Q: The target is a bacterial cupin domain-containing protein: MKGGWFIGDFAPAAMRCAGAEVAVKHVRAGTHEPLHEHRLATEATVVVAGRIRIGGEEWRTGDIIVVLPHTKTDFTAITDAVLVVVKTPSVIGDKYAVALAPDQVGLG

The starting design is an 89-residue minibinder: MESEILEYVRIVKRYLDGIEEALKEFKEALKNKDFNSEGIFRGRNVRILFDPDVEVDEEQLDLTIKNIVDLKIDLSELEERLEEEKKEQ

The predicted pose of the binder on its target:
Amino acid sequence: MKGGWFIGDFAPAAMRCAGAEVAVKHVRAGTHEPLHEHRLATEATVVVAGRIRIGGEEWRTGDIIVVLPHTKTDFTAITDAVLVVVKTPSVIGDKYAVALAPDQVGLG
Amino acid sequence: MESEILEYVRIVKRYLDGIEEALKEFKEALKNKDFNSEGIFRGRNVRILFDPDVEVDEEQLDLTIKNIVDLKIDLSELEERLEEEKKEQ
């Protein structure tokens, strides 16, 4: 189970699914994903535990953050955190670095 | 392994209702043009981030909601199967 992804249009998966991909992620404080966007996928993130920063704001346990396609966001874990992430549809390679500098490739 | 997957399925199912409701709230806000130009829709327990310079594709939003609903059904079926496998052990 790579990066906590256990459902989606990939192998191995607990259930193969083209309509969505799902992860339960445990991230360490300081984990950072630089500015990126999706072209096709909507990404929903649920903060199950901990605190994170997305889009310049802090989010905590119980918050649901949904990012629509073509929306530039980053990610930082402020504390250790547990997240549920749902991306729909399940599309491999739909994460595009935003052209600020050519060097920052986030967690994928 | 199988018990870990069953636990993950249960965790995700708990939150899919919230995600579905958030997307539906946003869709309703679009119909009423009841959202700001900052690119953030703030519902009760949901925040939707979007680019205010990009028009939201309502058909894509409908498909997204459908995919969440379908995922809820598929996870319920998977949960039942895993629970039955557990009983047989």

Where do they meet?

A: The binder's second strand pairs with the target strand running through Ile64 and Val66. Its first helix covers a hydrophobic face including target Phe6, Val24, Val48 and Val84, while its second helix reaches target Met15, Val22 and Thr88. These structures, and the binding outcomes drawn from them, are computed rather than measured.

Q: With the starting design as the baseline, would I48L and D51E tighten or loosen the grip on the target?

A: Neither, by prediction. Binder Leu48 meets target Val66 and Leu68 as isoleucine does. Loop position 51 hydrogen-bonds to target Thr71 through its backbone, which glutamate also supplies.

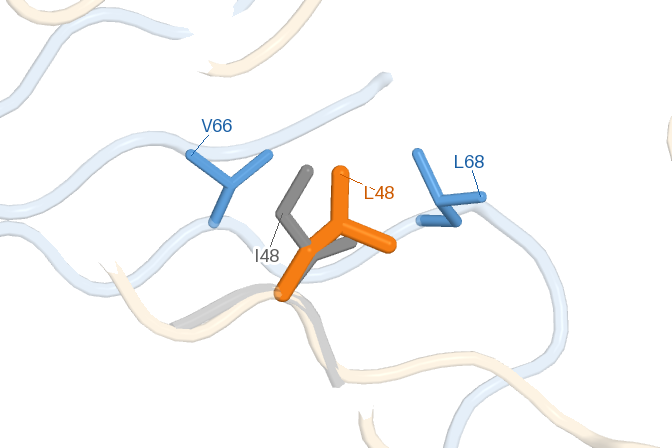
I48L, with the old side chain gray, the new one orange, and target Val66 and Leu68 blue. Here and below, any dashes link polar atoms that lie close in one sampled model; the text follows the consensus of the predictions, so the two can differ.

Q: Is N45G with F50Y an upgrade over the baseline?

A: No, it's a predicted sideways move. In the binder's loops, Gly45 keeps the backbone bond to target Ile64, and Tyr50 stays against target Leu68. Some contacts elsewhere disappear without evident cost, including binder Arg42's salt bridge to target Glu57.

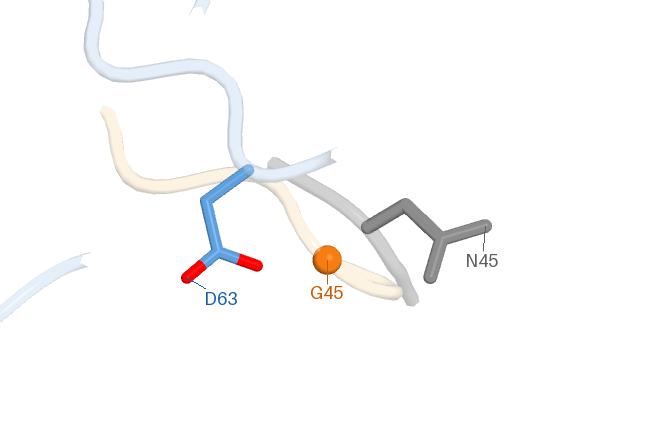
N45G beside target Asp63.

Q: Relative to the baseline, is the candidate with L49I, F50L and L78I a tighter or a looser binder?

A: Looser, as modelled. The contacts don't explain it: binder Ile49 still meets target Ile65 and Val67 with strand pairing intact, and the other replacements stay on target Leu68 and Met15.

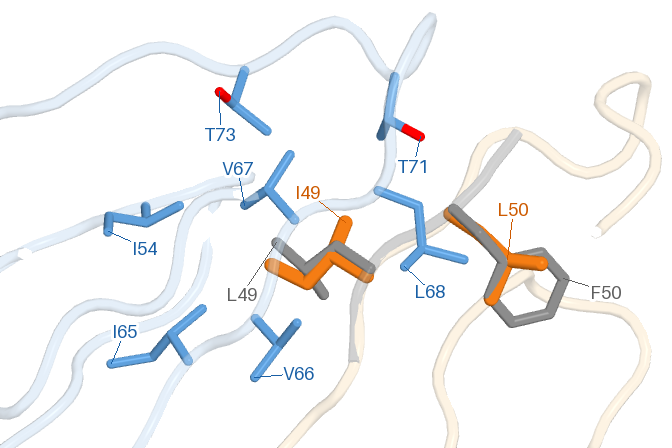
L49I and F50L near target Ile65, Val67 and Leu68.

Q: Assuming a candidate with L16K, L71W and L75W were built, would it beat the baseline?

A: Probably not; it's expected to fall short. Binder position 16 loses a faint touch on target Val86. In the second helix, position 71 trades target Val22 for Val86, while binder Trp75 reaches target Ile7 and Val22. Binder Asn67 also loses its bond to target Gly19, so the bulky rings may shift this helix.

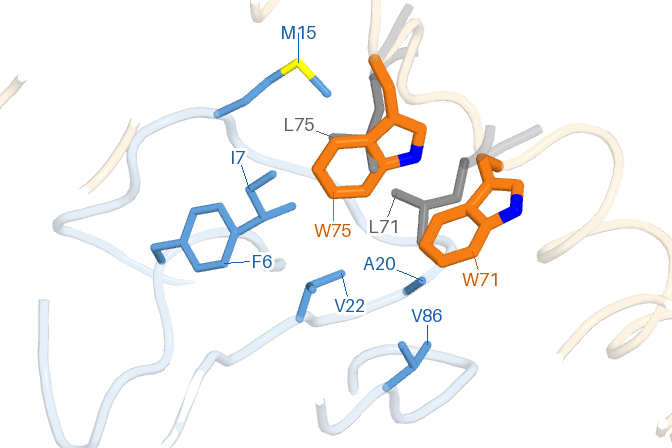
L71W and L75W among target Ile7, Val22 and Val86.

Q: Is F50Y with L78M worth pursuing?

A: Not for binding, which is predicted to be unchanged. Binder Tyr50 keeps target Leu68, and Met78 in the second helix touches target Ala14 as well as Met15, with no apparent benefit.

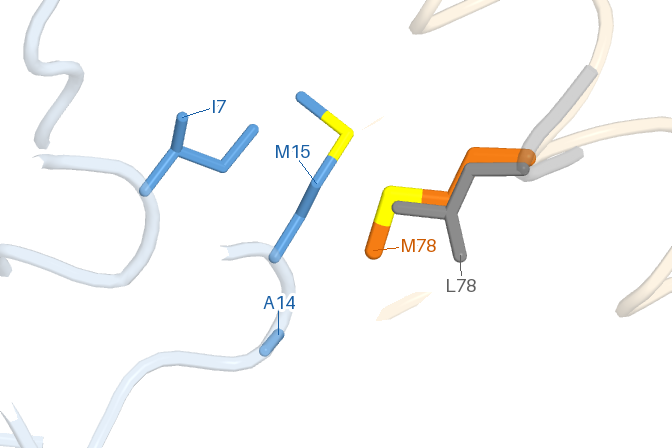
L78M near target Ile7, Ala14 and Met15.

Q: How do I40K, D51T and L71G affect recognition of the target?

A: Predicted recognition suffers greatly. Binder Lys40, on the first strand, gains a salt bridge to target Glu57, and binder Thr51 adds hydrogen bonds to target His70 and Thr71. But binder Gly71 loses target Val22, and several first-helix contacts slip. Glycine removes a hydrophobic side chain and tends to destabilise helices, which plausibly outweighs the polar gains.

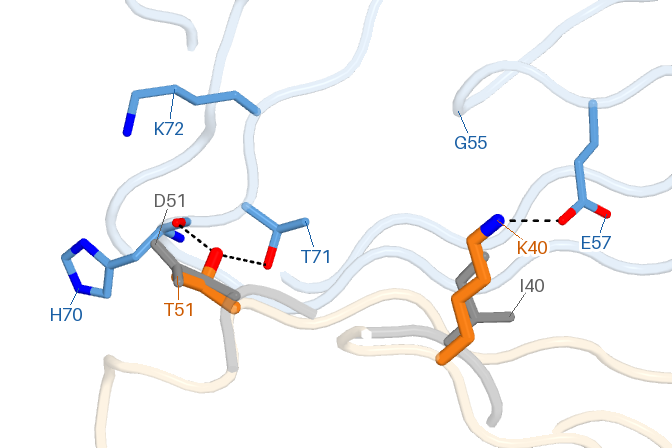
D51T and I40K with target Glu57, His70 and Thr71.

Q: Would V9T and R47M tighten or loosen the grip?

A: Neither, the predictions suggest. Binder position 9 only grazes target Phe6 either way. On the pairing strand, Met47 lies against target Trp59 and keeps the backbone bonds to target Ile64 and Val66, so arginine's charge seems dispensable.

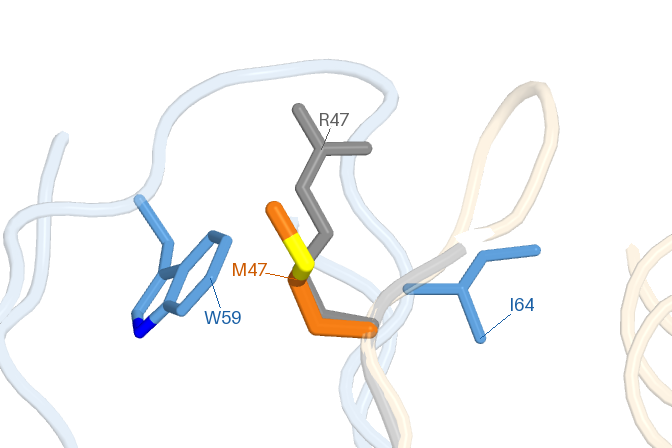
R47M beside target Trp59 and Ile64.

Q: Are I11L, V46T and N67Q together an upgrade?

A: Yes, a predicted upgrade, and this candidate becomes the baseline. Where binder Ile11 only brushes target Val84, leucine settles among target Val24, Val48 and Val84. Binder Thr46 stays on target Ile64. Binder Gln67 gives up asparagine's hydrogen bonds to target Gly19 and Thr88, resting against both and Pro89 instead. Better filling of the valine patch is a plausible cause, though no replacement is isolated.

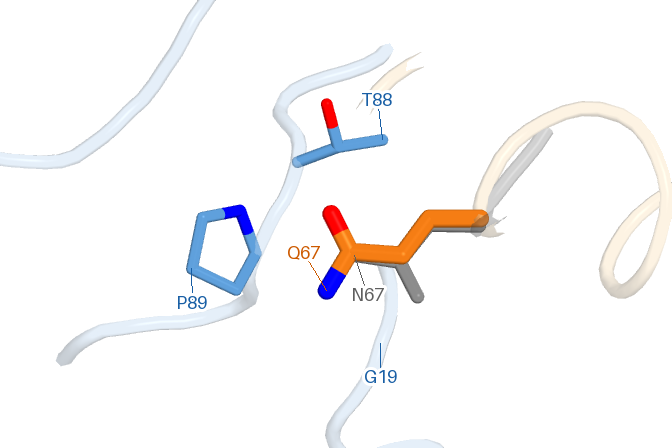
N67Q with target Gly19, Thr88 and Pro89.

Q: Relative to this new baseline, is L11K with D74K tighter or looser?

A: Looser, by prediction. Binder Lys11 keeps target Val84 but loses Val24 and Val48, whereas binder Lys74 still meets target Met15. A charge in the valine patch seems the likelier problem.

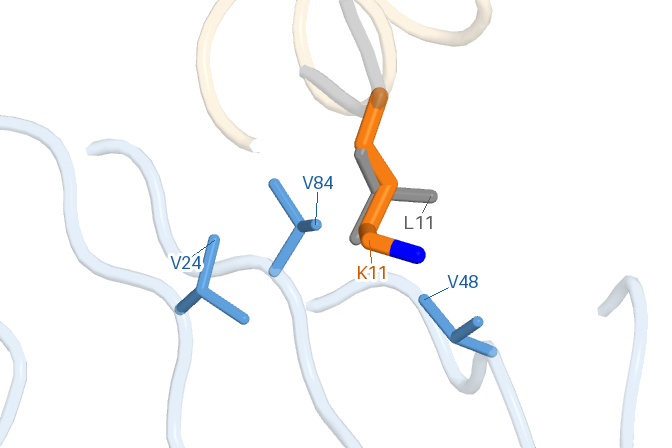
L11K facing target Val24, Val48 and Val84.

Q: If built, would a candidate with L11F, L23E and Q67E beat the baseline?

A: Probably not; they're computed to be even. Binder Phe11 covers the same valines plus target Val82, consistent with a patch that accepts hydrophobic bulk. Binder Glu23 only skims the target, and binder Glu67 keeps target Gly19 and Thr88 but loses Pro89.

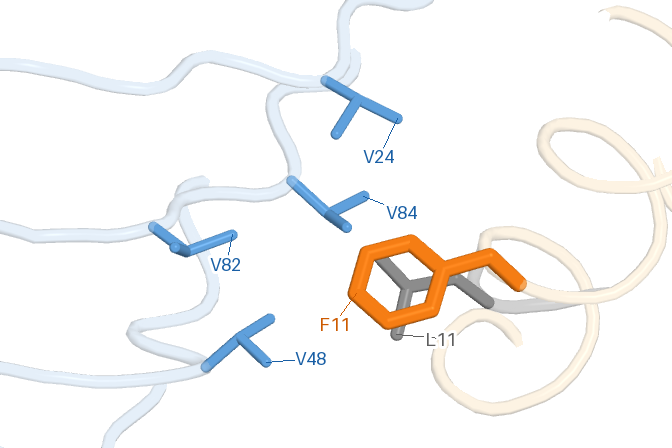
L11F among target Val24, Val48, Val82 and Val84.

Q: Is L49A with Q67L worth pursuing?

A: No, it's predicted to bind worse. Binder Ala49 preserves the strand pairing and still touches target Val67, but no longer reaches Ile65. Binder Leu67 keeps glutamine's partners, so the lost hydrophobic cover at 49 is a reasonable suspect.

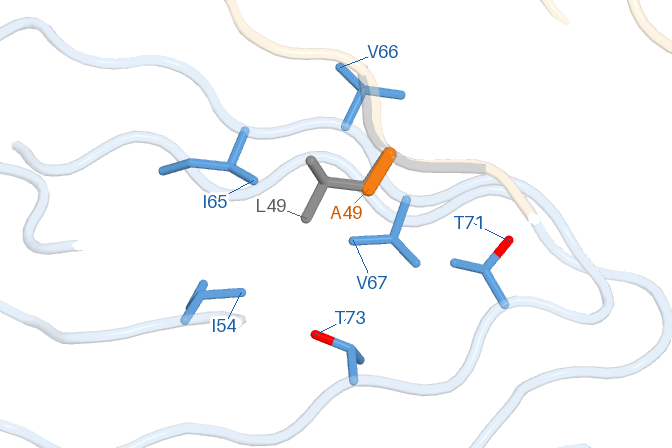
L49A beside target Ile65, Val66 and Val67.

Q: What do L23T, F50M and L71K do to recognition?

A: Modelled recognition suffers. Binder Thr23 loses a marginal contact with target Val66, while binder Met50 keeps target Leu68. Binder Lys71 stays on target Ala20 but leaves Val22 for Cys17, and binder Leu11 loses target Val48. Lysine probably suits this nonpolar surface poorly, though the other replacements may contribute.

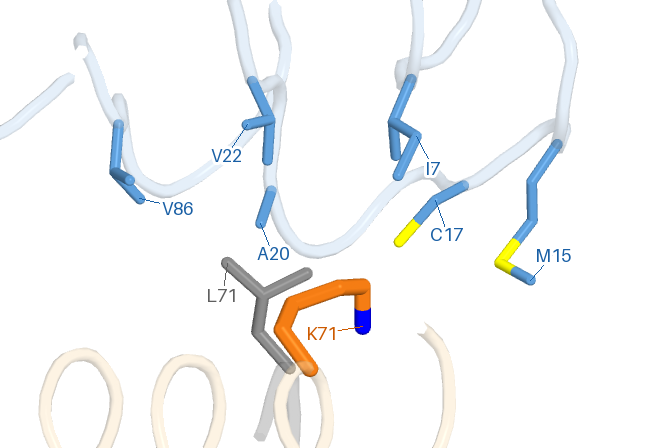
L71K near target Cys17, Ala20 and Val22.

Q: Would Y15F and R47T tighten or loosen the grip?

A: Tighten it, by prediction, so both join the baseline. Binder Phe15 retains target Val46 and Val48, and binder Thr47 retains target Trp59 and the strand pairing, so the contacts offer no clear explanation. Removing a hydroxyl beside valines may help, as may threonine's preference for strands.

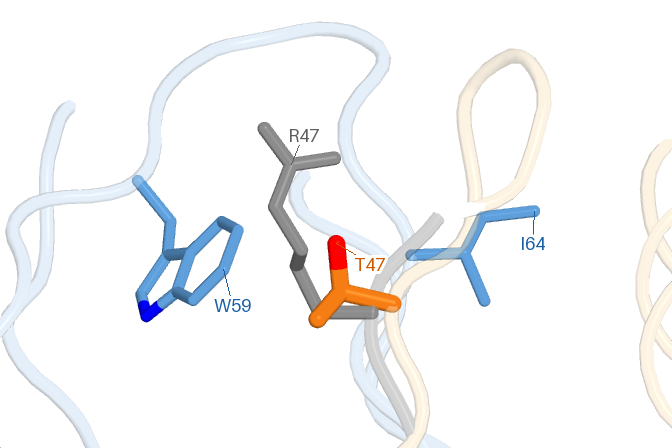
R47T beside target Trp59 and Ile64.

Q: Is the candidate with N45G, L49M and L78F an upgrade over that baseline?

A: No, it's computed to be a sideways move. Binder Gly45 keeps its backbone bond. Methionine at 49 adds target Ile54 and Trp59, and phenylalanine at 78 adds target Ala14, but the broader contact brings no evident advantage.

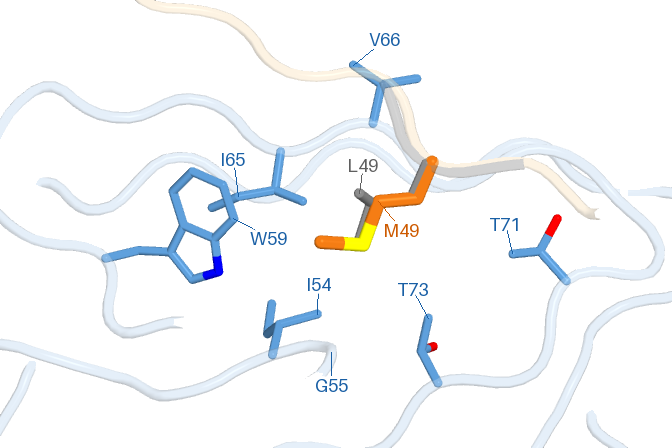
L49M among target Ile54, Trp59 and Ile65.

Q: Is F50Y with Q60R tighter or looser than the baseline?

A: Neither; predicted affinity is about the same. Binder Tyr50 offers target Leu68 an aromatic ring, as phenylalanine does. Position 60, in the binder's second helix, hardly reaches target Leu40 with either side chain.

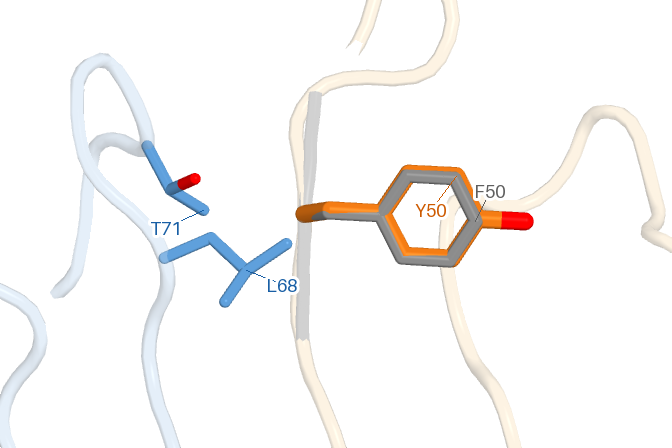
F50Y near target Leu68 and Thr71.

Q: Assuming L49M, V54L and L78F were built in, would that candidate beat the baseline?

A: Probably not; they're expected to be even. Binder Met49 and Phe78 extend their reach as before, and binder Leu54 rests on target His70 just as valine does, so the larger loop residue finds no new partner.

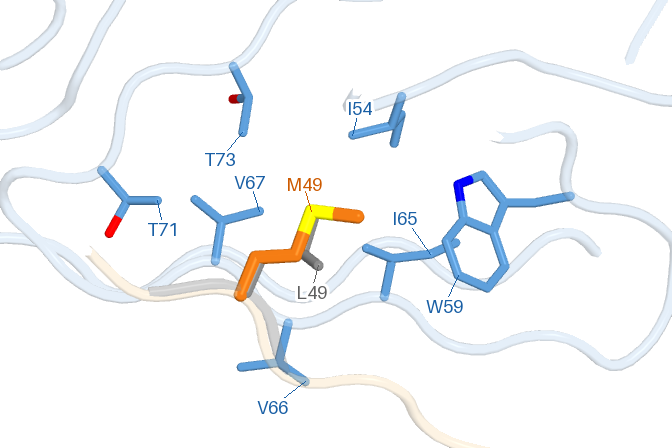
L49M with target Ile54, Trp59, Ile65 and Val67.

Q: Is D17P with L49M and L78F worth pursuing?

A: Not for binding; the prediction is essentially unchanged. Binder Met49 gains target Ile54 and Trp59 but here loses Val67, and binder Phe78 again adds target Ala14. Position 17 makes no lasting target contact either way, though proline within a helix is generally a risk to folding.

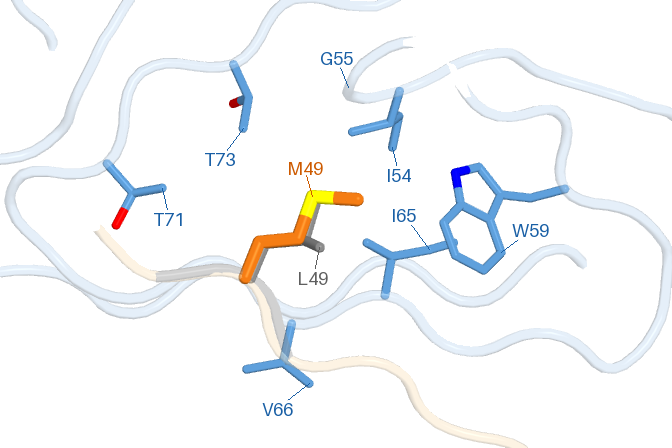
L49M near target Ile54, Trp59 and Ile65.

Q: What is the effect of Y8D and F50Y on recognition?

A: It looks essentially the same in the predictions. Binder Asp8 still meets target Phe6 and Val24, suggesting that a ring isn't essential at this first-helix position. Binder Tyr50 keeps target Leu68, while binder Ile5 loses target Phe6.

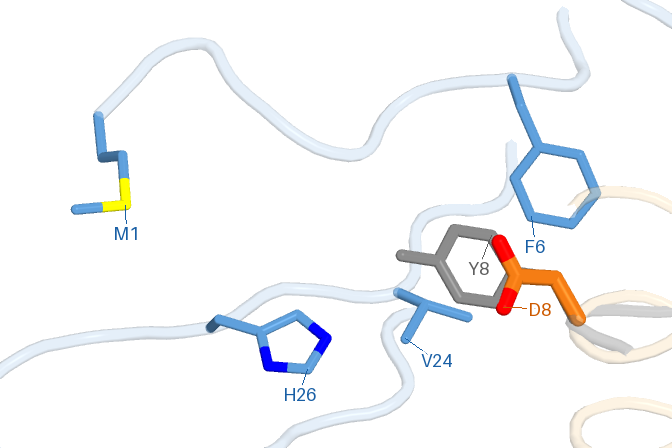
Y8D near target Met1, Phe6, Val24 and His26.

Q: Which design comes out best overall?

A: The one carrying I11L, Y15F, V46T, R47T and N67Q, which is predicted to bind better than the start and has a confidently modelled interface: MESEILEYVRLVKRFLDGIEEALKEFKEALKNKDFNSEGIFRGRNTTILFDPDVEVDEEQLDLTIKQIVDLKIDLSELEERLEEEKKEQ

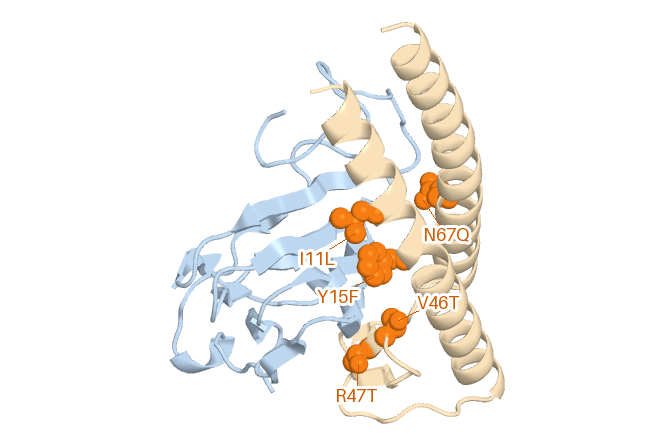
The final complex, with the target pale blue, the binder pale orange, and side chains that differ from the start as orange spheres.

Q: What does this target want from a binder?

A: The predictions favor a paired strand flanked by well-fitted hydrophobic side chains. Binder positions 45, 47 and 49 supply backbone bonds to target Ile64, Val66 and Leu68. Threonine suits 47, and leucine or methionine suits 49, whereas alanine and isoleucine there appear in poorer candidates. Phenylalanine or tyrosine serves at 50.

On the binder's helices, they favor leucine or phenylalanine at 11 and phenylalanine at 15 over the target's valines, glutamine at 67 with glutamate tolerated, and leucine at 71 against target Ala20 and Val22. They argue against lysine at 11 and glycine, lysine or tryptophan at 71, and show no gain from extra bulk at 54 or 78. Because every candidate combines replacements, these preferences for single positions remain inferences.